# Designing an Antibody Against a DUF3795 Protein

The target is a DUF3795 domain-containing protein, or one domain of it. Its binding site is a largely helical surface with adjoining loops, where charged residues lie among aromatic and other nonpolar ones.

Target sequence: MSRISNNLVAPCGMNCGICQAYLRKENKCPGCFSGRKVNGEPIKCGRRLCKERKGDFCFECDKFPCDSIKRLDKRYREKYGMSEIENLEYIRDCGIEKFVKHEQKKWQSDKGTLCVQDKKYYK

The binder is an antibody Fv, with each chain numbered sequentially.

Starting design: VH: EVQLVESGGGLVQPGGSLRLSCAASGFTEDIQLLHWVRQAPGKGLEWVARINFQPGRSRYADSVKGRFTISADTSKNTAYLQMNSLRAEDTAVYYCARIDSEEPGGPGAFDYWGQGTLVTVSS VL: DIQMTQSPSSLSASVGDRVTITCRASQDITLATRQRLAWYQQKPGKAPKLLIYWADKLESGVPSRFSGSGSGTDFTLTISSLQPEDFATYYCQQYYGNPLTFGQGTKVEIK

The predicted pose of the binder on its target:
């Protein structure tokens, strides 16, 4: 079981370490910073590729919270019960290392990593 | 013991300069964000500036922009407020403040304040 | 900038009274379904103390006679039974956007 690490936290505040695309064995996404692909084509993500962001995370943008992050956040809150905006605010205020330790406790156990989308454990 | 300790206040003439420090101690994690909030005698609270310790990004209130510079020394968990071109209206108690939360979605407001340091700008 | 307007500016009340302070934001301060609104208590010569965050969540160690309510632009701090130690100035604060802004304060005096 790979531990959730700083490199798995996307600029949008998504914890890629709990994403089905990262956790699955087949056609595995390596995380947001590694150039994800679907069907051989790089995933195009406006938040990852955003030119307005002046740092690693969306909270470093002068326009935060912009409409793009609000739409993503609304979808994840409603469908999966997880907020990228709350993650971003926590990383900004308390730091990435504290966030990762929290995420390890919340999503990882001796059963493996709990996936945010399908609620299955992956070892 | 968790503490924020301000220092560097004093009496200074208009047009002069002063450097305030805010030292953080007793926290289990390195500080990622510090704010300065001031209160003129008999007046309300006014936000002044903030700094993210990494990547060292800062923001300022319009009333101090161009005159004050906030900086940080991450190895010492200390923020600084360099105040130049001081005016009588800058007379205030200057507080440093931070947010410390155990989880995403926790407190997003200032739960830690220092004791304040008085700056008096007077001829 | 988001302006925060408190009412009243001051009030006098007796021990045991129910006290209500209002705060209005110049725009909606909801983000991710939560209100970015805090309430602080400040006693003379002391730093502010956080009472309420998310408009209605009580900070740890704050007495249960304090409560907050409201959404969007209109918010209320209530002290259900005023105690002598509640003599203070109270501030609301938005943390939705930059710059962070405070209400002008409400001074609560004991009769």
């Amino acid at each position: 079981m790979s531990r959730i690490s700083n490199n798995l936290v996307a600029p949008c505040g998504m914890n890629c370490g709990i994403c089905q695309a990262y956790l699955r064995k087949e056609n595995k996404c390596p995380g947001c910073f590694s150039g994800r692909k679907v069907n051989g084509e790089p995933i195009k993500c406006g938040r990852r590729l955003c030119k307005e962001r002046k740092g690693d995370f969306c909270f470093e943008c002068d326009k935060f919270p912009c409409d793009s992050i609000k739409r993503l956040d609304k979808r994840y809150r409603e469908k999966y019960g997880m907020s990228e905006i709350e993650n971003l605010e926590y990383i900004r205020d308390c730091g990435i290392e504290k966030f990762v330790k929290h995420e390890q406790k919340k999503w990882q156990s001796d059963k493996g990593t709990l996936c945010v989308q399908d609620k299955k454990y992956y070892k | 013991e968790v503490q924020l300790v301000e220092s560097g206040g004093g009496l200074v003439q208009p047009g002069g300069s002063l450097r305030l420090s805010c030292a953080a101690s007793g926290f289990t994690e390195d500080i990622q964000l510090l704010h300065w909030v001031r209160q003129a005698p008999g007046k309300g609270l006014e936000w002044v500036a903030r700094i993210n310790f990494q990547p060292g990004r800062s923001r300022y209130a319009d009333s101090v922009k161009g005159r004050f510079t906030i900086s940080a020394d991450t190895s010492k968990n200390t923020a600084y407020l360099q105040m130049n071109s001081l005016r009588a209206e800058d007379t205030a108690v200057y507080y440093c403040a931070r947010i410390d939360s155990e989880e995403p979605g926790g407190p997003g407001a200032f739960d830690y304040w220092g004791q304040g340091t008085l700056v008096t700008v007077s001829s | 900038d988001i302006q925060m307007t408190q009412s009243p500016s001051s009030l006098s009340a007796s021990v045991g009274d129910r006290v209500t302070i209002t705060c209005r934001a110049s725009q909606d301060i909801t983000l991710a379904t939560r209100q970015r609104l805090a309430w602080y208590q400040q006693k003379p010569g002391k730093a502010p103390k956080l009472l309420i965050y998310w408009a209605d969540k009580l900070e740890s160690g704050v007495p249960s006679r304090f409560s907050g309510s409201g959404s969007g632009t209109d918010f209320t701090l209530t002290i259900s039974s005023l105690q002598p130690e509640d003599f203070a100035t109270y501030y609301c604060q938005q943390y939705y956007g930059n710059p962070l802004t405070f209400g002008q304060g409400t001074k609560v005096e004991i009769k």

All structures here are computed models, and all outcomes are predictions drawn from them, not measurements. Each variant is compared with the reference, meaning the best design so far. Binder residues are marked heavy or light.

## 1. Heavy E103N

Problem: Heavy E103, in CDR-H3, rests against target H102. Might the E103N variant be expected to bind more poorly?

Solution: Yes, poorer binding is expected, and the starting design stays. The variant has no reliable modelled position. Glutamate's reach or negative charge may suit the histidine better than a short, neutral amide does.

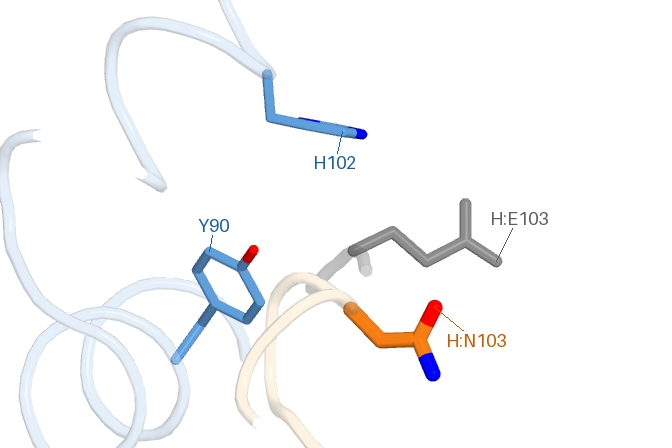
Heavy E103N is overlaid on the reference pose, with the old side chain gray, the new one orange, and target Y90 and H102 blue. Dashes in these pictures mark polar contacts in a single prediction; some don't hold up in repeat predictions, and the text doesn't count them.

## 2. Heavy P55S and E103N

Problem: Heavy P55, in CDR-H2, lies against target E60, and heavy E103 against target H102. Is binding enhanced when P55S accompanies E103N?

Solution: No, predicted binding is diminished, and neither replacement is kept. The pose is again uncertain. Serine does not rescue heavy E103N, though its own effect is unknown.

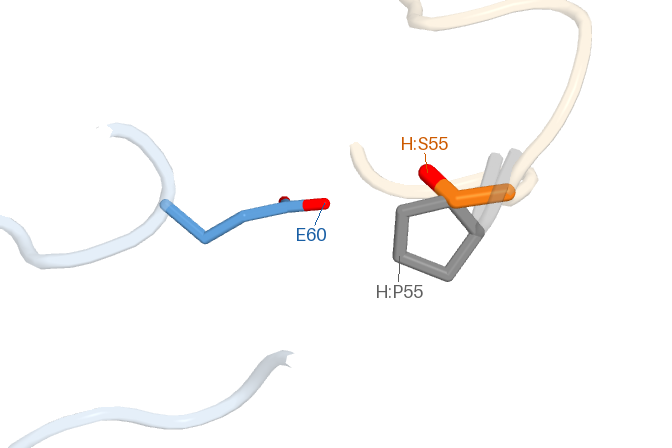
Heavy P55S is shown beside target E60.

## 3. Heavy I31D

Problem: Heavy I31, in CDR-H1, has no steady target contact. Could you say whether I31D tends to improve or spoil binding?

Solution: It is predicted to spoil it badly and is dropped. No dependable complex emerges, so contacts cannot explain the loss. Isoleucine may support the loop through nonpolar packing that aspartate cannot supply.

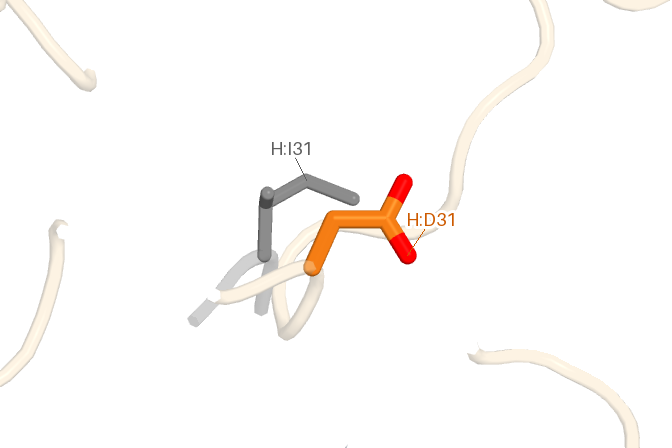
Heavy I31D is shown with no target residue close enough to draw.

## 4. Heavy G105K

Problem: Heavy G105, in CDR-H3, grazes target E86. Might the G105K variant bind more poorly?

Solution: Yes, far poorer binding is expected, and the reference stands. Although lysine could in principle pair with glutamate, the variant cannot be placed with confidence. Its long side chain may fit this part of the loop poorly.

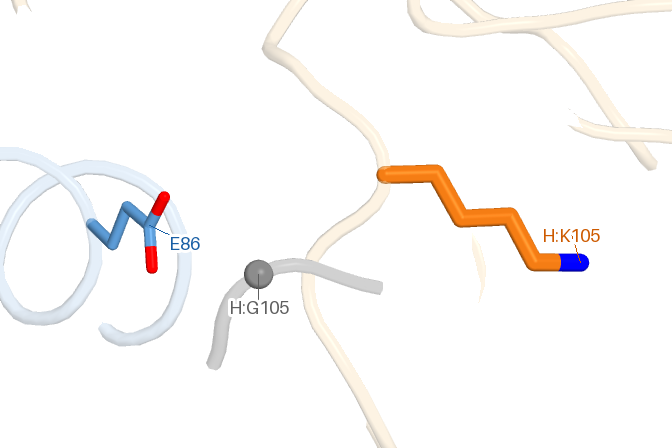
Heavy G105K is overlaid on the reference pose near target E86.

## 5. Heavy Q32Y and light T33G

Problem: Heavy Q32 sits against target C94 and G95, while light T33, in CDR-L1, brushes target R77. Is binding enhanced by heavy Q32Y with light T33G?

Solution: Yes, predicted binding is enhanced, and this variant becomes the reference. Tyrosine keeps the old contacts and also reaches target R92. Glycine still brushes target R77, and neighbouring light A32 gains contact with target I85. The broad ring may cover the helix end better, or glycine may let its loop settle; their effects cannot be separated.

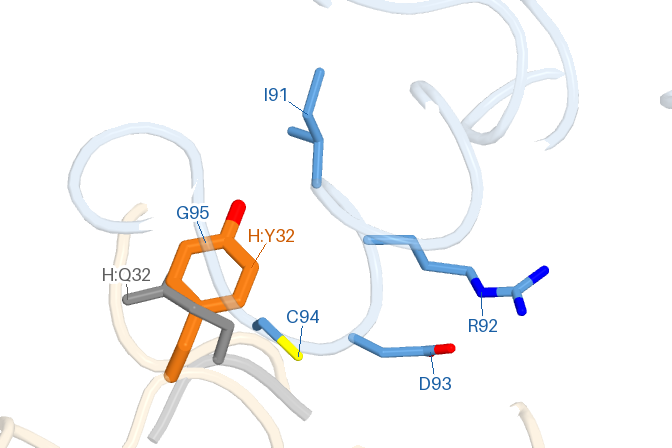
Heavy Q32Y is shown with target R92, C94 and G95.

## 6. Heavy L33A

Problem: Heavy L33, in CDR-H1, leans on target D93. Would you expect L33A to improve or spoil binding?

Solution: It is predicted to improve it and is carried forward. Alanine still meets target D93, while heavy R50 now lies against target R92 and heavy N52 hydrogen-bonds to that arginine's backbone. Trimming the leucine probably lets CDR-H2 move closer.

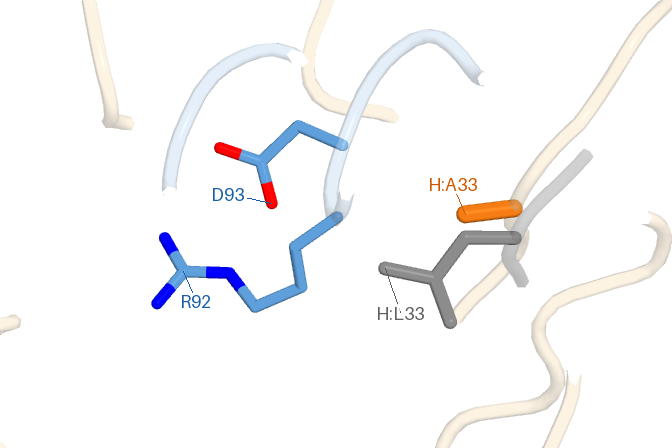
Heavy L33A is shown with target R92 and D93.

## 7. Heavy S101F and G105N

Problem: Heavy S101 rests on target Y90 and makes backbone hydrogen bonds to target Y90 and K98. Heavy G105 skims target E86. Might S101F with G105N bind more poorly?

Solution: Yes, much poorer binding is expected, and both are discarded. Phenylalanine contacts target Y90 and C94 and keeps the bond to K98, but loses the one to Y90. Asparagine finds no steady partner. Heavy E103 leaves target H102, and heavy P104 leaves target Y90 and F99, suggesting that one or both replacements displace CDR-H3.

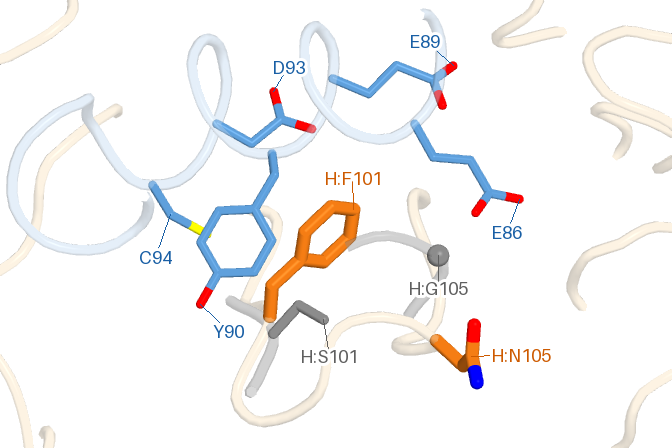
Heavy S101F and G105N are shown with target E86, Y90 and C94.

## 8. Heavy G105H and light G33K

Problem: Heavy G105 only just reaches target E86, as light G33 does target R77. Is binding enhanced by heavy G105H with light G33K?

Solution: No, predicted binding is greatly diminished, so both glycines stay. Histidine hydrogen-bonds to target E86, and lysine merely brushes target R77. However, heavy S101, E103 and P104 lose their packing against target Y90, H102 and F99, respectively. The new bond may come at the cost of the loop's wider fit, though the lysine could also contribute.

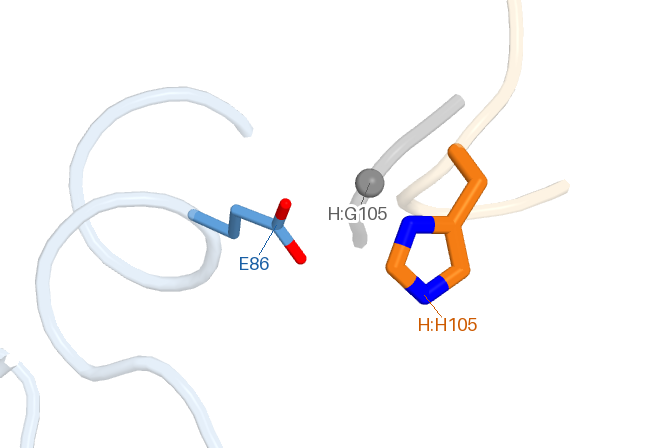
Heavy G105H is shown beside target E86.

## 9. Heavy R59F and light L31E

Problem: Heavy R59 forms a salt bridge with target D62 and a hydrogen bond to the backbone of target E60. Light L31 nestles among target P65, K70 and I85. Does heavy R59F with light L31E tend to improve or spoil binding?

Solution: The pair is predicted to spoil it severely and is dropped. There is no trustworthy pose to inspect. Either change could be costly: phenylalanine cannot reproduce arginine's polar bonds, and glutamate brings charge into a largely nonpolar patch.

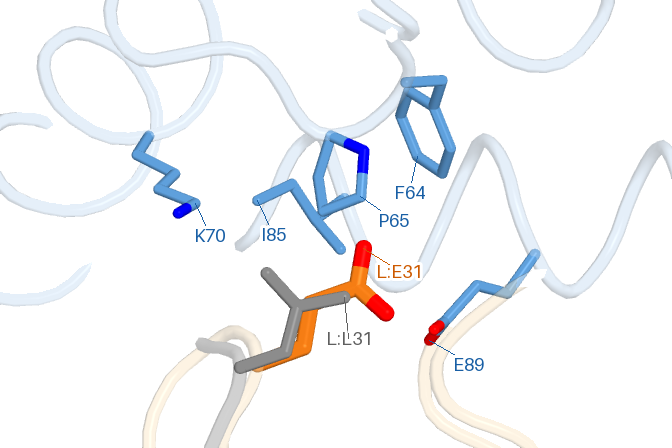
Light L31E is overlaid on the reference pose near target P65, K70 and I85.

## 10. Heavy Q54N and P55A

Problem: In the current reference, heavy Q54 and P55 lightly touch target I96 and F57, respectively. Might Q54N with P55A bind more poorly?

Solution: No; predicted binding is similar, and the reference is retained. Neither new residue contacts the target steadily, suggesting that this tip of CDR-H2 contributes little.

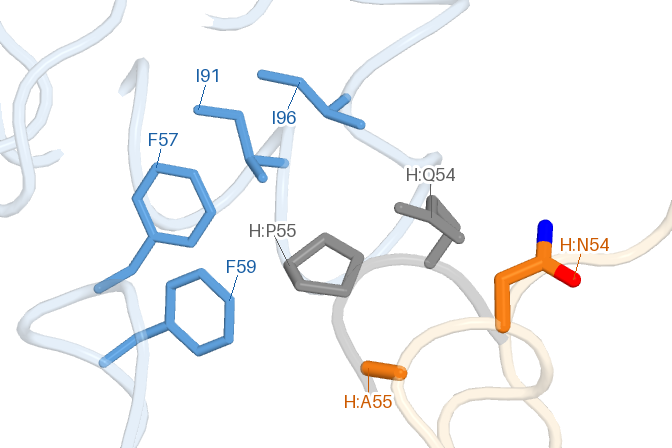
Heavy Q54N and P55A are shown with target F57, F59, I91 and I96.

## 11. Heavy R57A and I99R

Problem: Heavy R57 lies along target K54 and E60, hydrogen-bonding to the latter's backbone. Heavy I99, in CDR-H3, touches target D93. Is binding enhanced by R57A with I99R?

Solution: No, modelled binding is diminished, and neither is adopted. Alanine has no steady contact. The new arginine forms a salt bridge with target D93 but sits near the positive target R92. Repulsion, the lost CDR-H2 contacts, or both may outweigh that bridge.

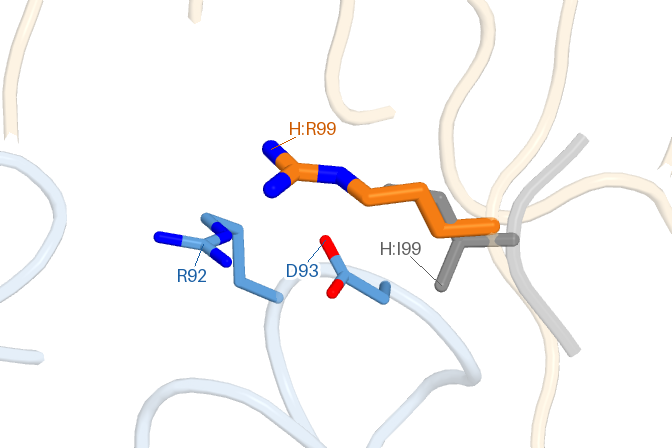
Heavy I99R is shown with target R92 and D93.

## 12. Heavy G108N and light R36S

Problem: Heavy G108, in CDR-H3, has no steady target partner, while light R36 forms a salt bridge with target E89. Could you say whether heavy G108N with light R36S improves or spoils binding?

Solution: The pair is predicted to spoil it greatly and is set aside. Serine loses the bridge, asparagine only grazes target R92 and D93, and heavy E103 leaves target H102. The missing charge pair is a plausible cause, but replacing glycine may also distort CDR-H3.

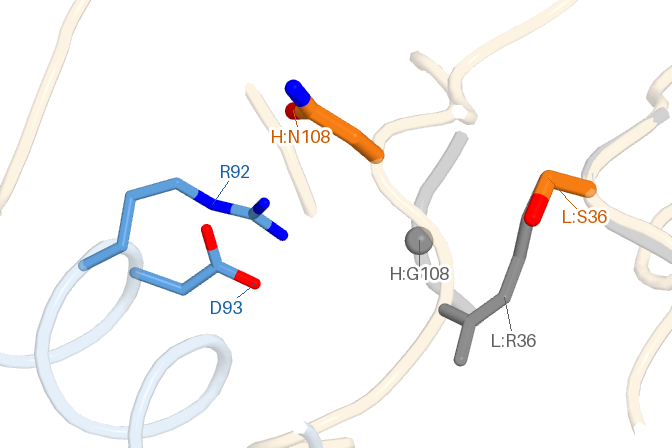
Heavy G108N and light R36S are shown with target R92 and D93, with the old binder overlaid on the new pose.

## 13. Heavy E29D and N52L

Problem: Heavy E29 rests against target K98, and heavy N52 hydrogen-bonds to the backbone of target R92. Might E29D with N52L bind more poorly?

Solution: No; similar binding is expected, so the reference stays. Aspartate adds a salt bridge with target K98. Leucine trades the hydrogen bond for packing against target F59 and R92, while heavy R50 loses touch with target R92. Gains and losses may roughly cancel.

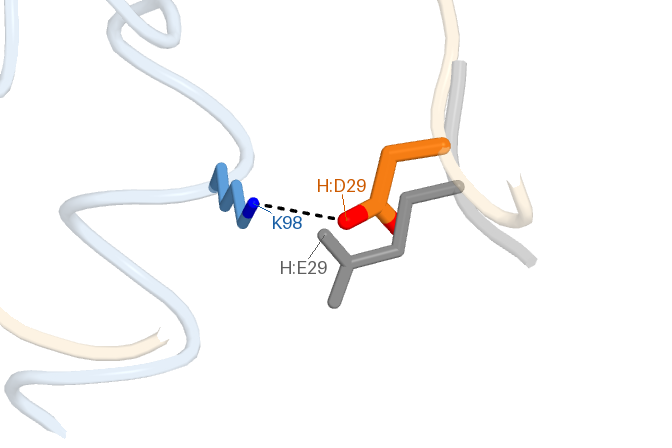
Heavy E29D is shown beside target K98.

## 14. Heavy G105P and light R34K

Problem: Heavy G105 grazes target E86, with which light R34 forms a salt bridge. Is binding enhanced by heavy G105P with light R34K?

Solution: Yes, predicted binding is enhanced, and both enter the reference. Proline sits against target E86, and lysine preserves the bridge. Heavy E102 gains a backbone hydrogen bond to target Y90, although heavy S101 no longer packs against that ring. Compact, rigid proline may hold a useful loop shape that lysine, asparagine and histidine do not, but the light-chain replacement may share the credit.

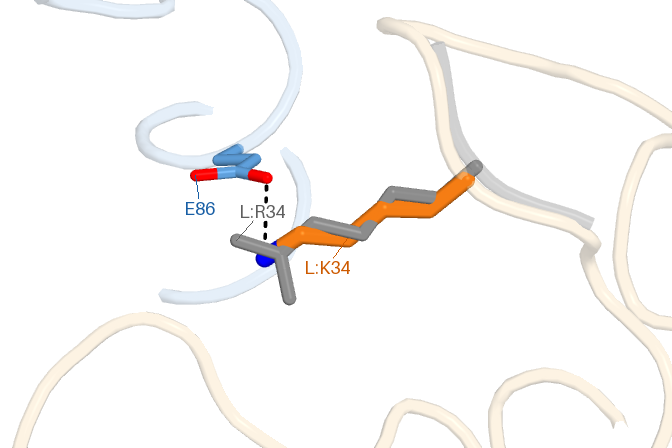
Light R34K is shown beside target E86.

## 15. Heavy R57N and P107I

Problem: Heavy R57 now lies against target E60 and forms a salt bridge with it. Heavy P107, in CDR-H3, has no steady target contact. Does R57N with P107I tend to improve or spoil binding?

Solution: The pair is predicted to spoil it and is not kept. Asparagine exchanges the bridge for a hydrogen bond, and isoleucine finds no steady partner. Heavy S101 and E102 lose their backbone bonds to target Y90. Both the lost charge and an altered loop shape could matter.

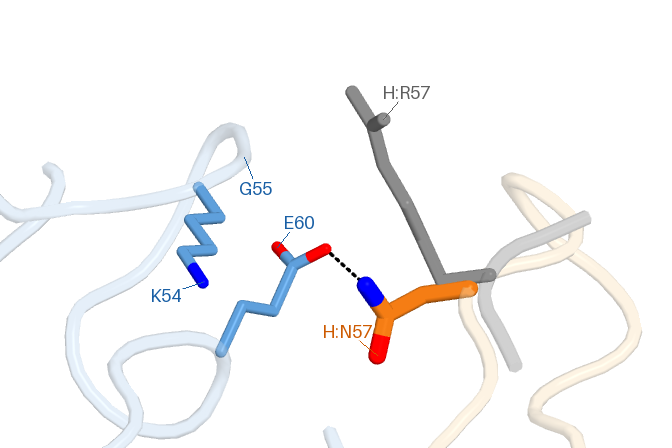
Heavy R57N is shown with target K54, G55 and E60.

## 16. Heavy P107I

Problem: Heavy P107 makes no lasting contact with the target. Might P107I alone be expected to bind more poorly?

Solution: Yes, far poorer binding is expected, and proline stays. Isoleucine now contacts target E89, Y90 and D93, yet heavy E102 again loses its backbone bond to target Y90. Proline probably serves to shape the loop. The contacts do not explain why the loss is milder alongside heavy R57N.

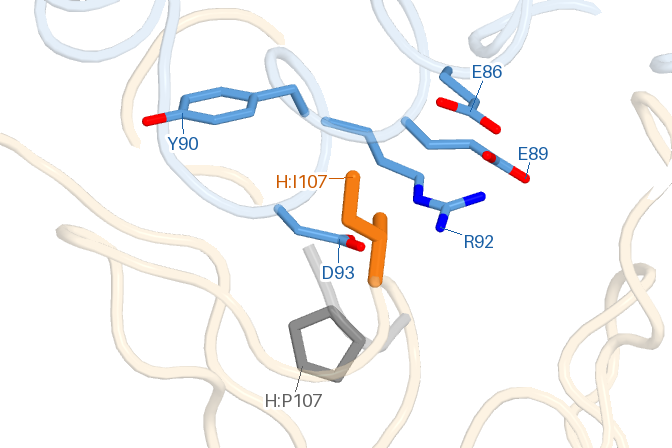
Heavy P107I is shown with target E89, Y90 and D93.

## 17. Heavy R59V and P105Y

Problem: Heavy R59 bonds to target D62 and the backbone of target E60, while heavy P105 rests on target E86. Is binding enhanced by R59V with P105Y?

Solution: No, predicted binding is sharply diminished, and the reference stands. Valine has no steady contact. Tyrosine spreads over target E86, Y90 and H102 and hydrogen-bonds to target N87, and heavy S101 reaches target C94. However, heavy D100 loses its salt bridge with target K98, and heavy S101 and E102 lose their backbone bonds to target Y90. The added packing apparently cannot repay the lost polar bonds.

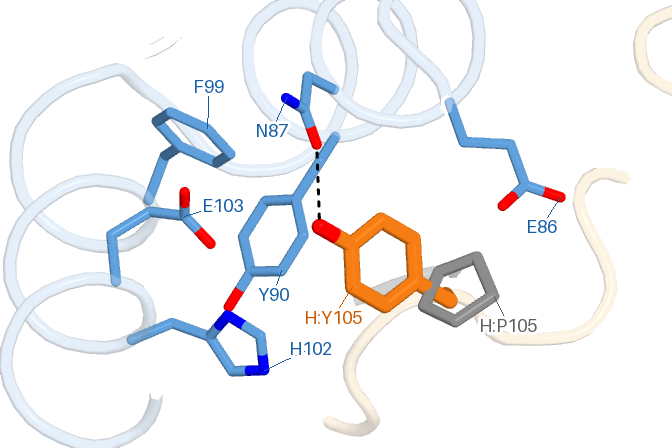
Heavy P105Y is shown with target E86, N87, Y90 and H102.

## What this target wants

The best design is variant 14, which carries heavy Q32Y, L33A and G105P with light T33G and R34K. It is predicted to bind far better than the start, and its interface is modelled with confidence.

Final design: VH: EVQLVESGGGLVQPGGSLRLSCAASGFTEDIYALHWVRQAPGKGLEWVARINFQPGRSRYADSVKGRFTISADTSKNTAYLQMNSLRAEDTAVYYCARIDSEEPPGPGAFDYWGQGTLVTVSS VL: DIQMTQSPSSLSASVGDRVTITCRASQDITLAGKQRLAWYQQKPGKAPKLLIYWADKLESGVPSRFSGSGSGTDFTLTISSLQPEDFATYYCQQYYGNPLTFGQGTKVEIK

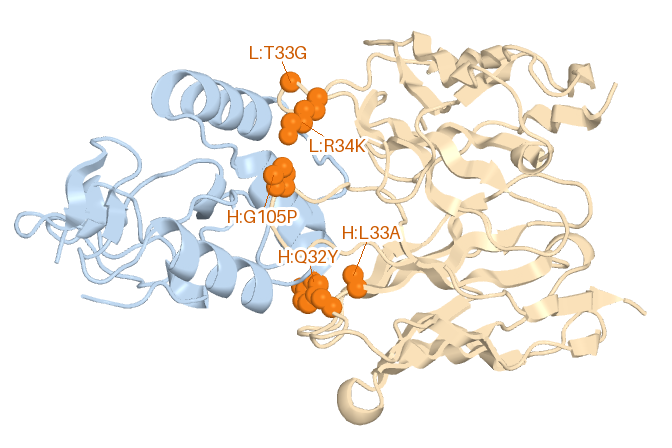
The whole final complex is shown with the target pale blue, the binder pale orange, and side chains that differ from the start as orange spheres.

The predictions favor a CDR-H3 shaped to fit around target Y90. Heavy S101 and E102 bond to it through the backbone, heavy P104 covers target Y90, F99 and H102, and heavy E103 meets target H102. Prolines are favored at heavy 105 and 107, probably for the shape they impose.

Around this loop, they favor complementary charges: heavy R57 and R59 against target E60 and D62, light K34 and R36 against target E86 and E89, and heavy D100 against target K98. Nonpolar light L31 suits the patch at target P65 and I85, aromatic heavy Y32 covers target R92, C94 and G95, and small heavy A33 appears to allow a close approach. Many of these preferences come from paired replacements and remain tentative individually.

The predictions tolerate the smaller residues tried together at heavy 54 and 55. They disfavor removing the arginines that pair with target acids, putting aspartate at heavy 31 or asparagine at heavy 103, and adding bulky side chains to CDR-H3, where new contacts repeatedly come with the loss of existing ones.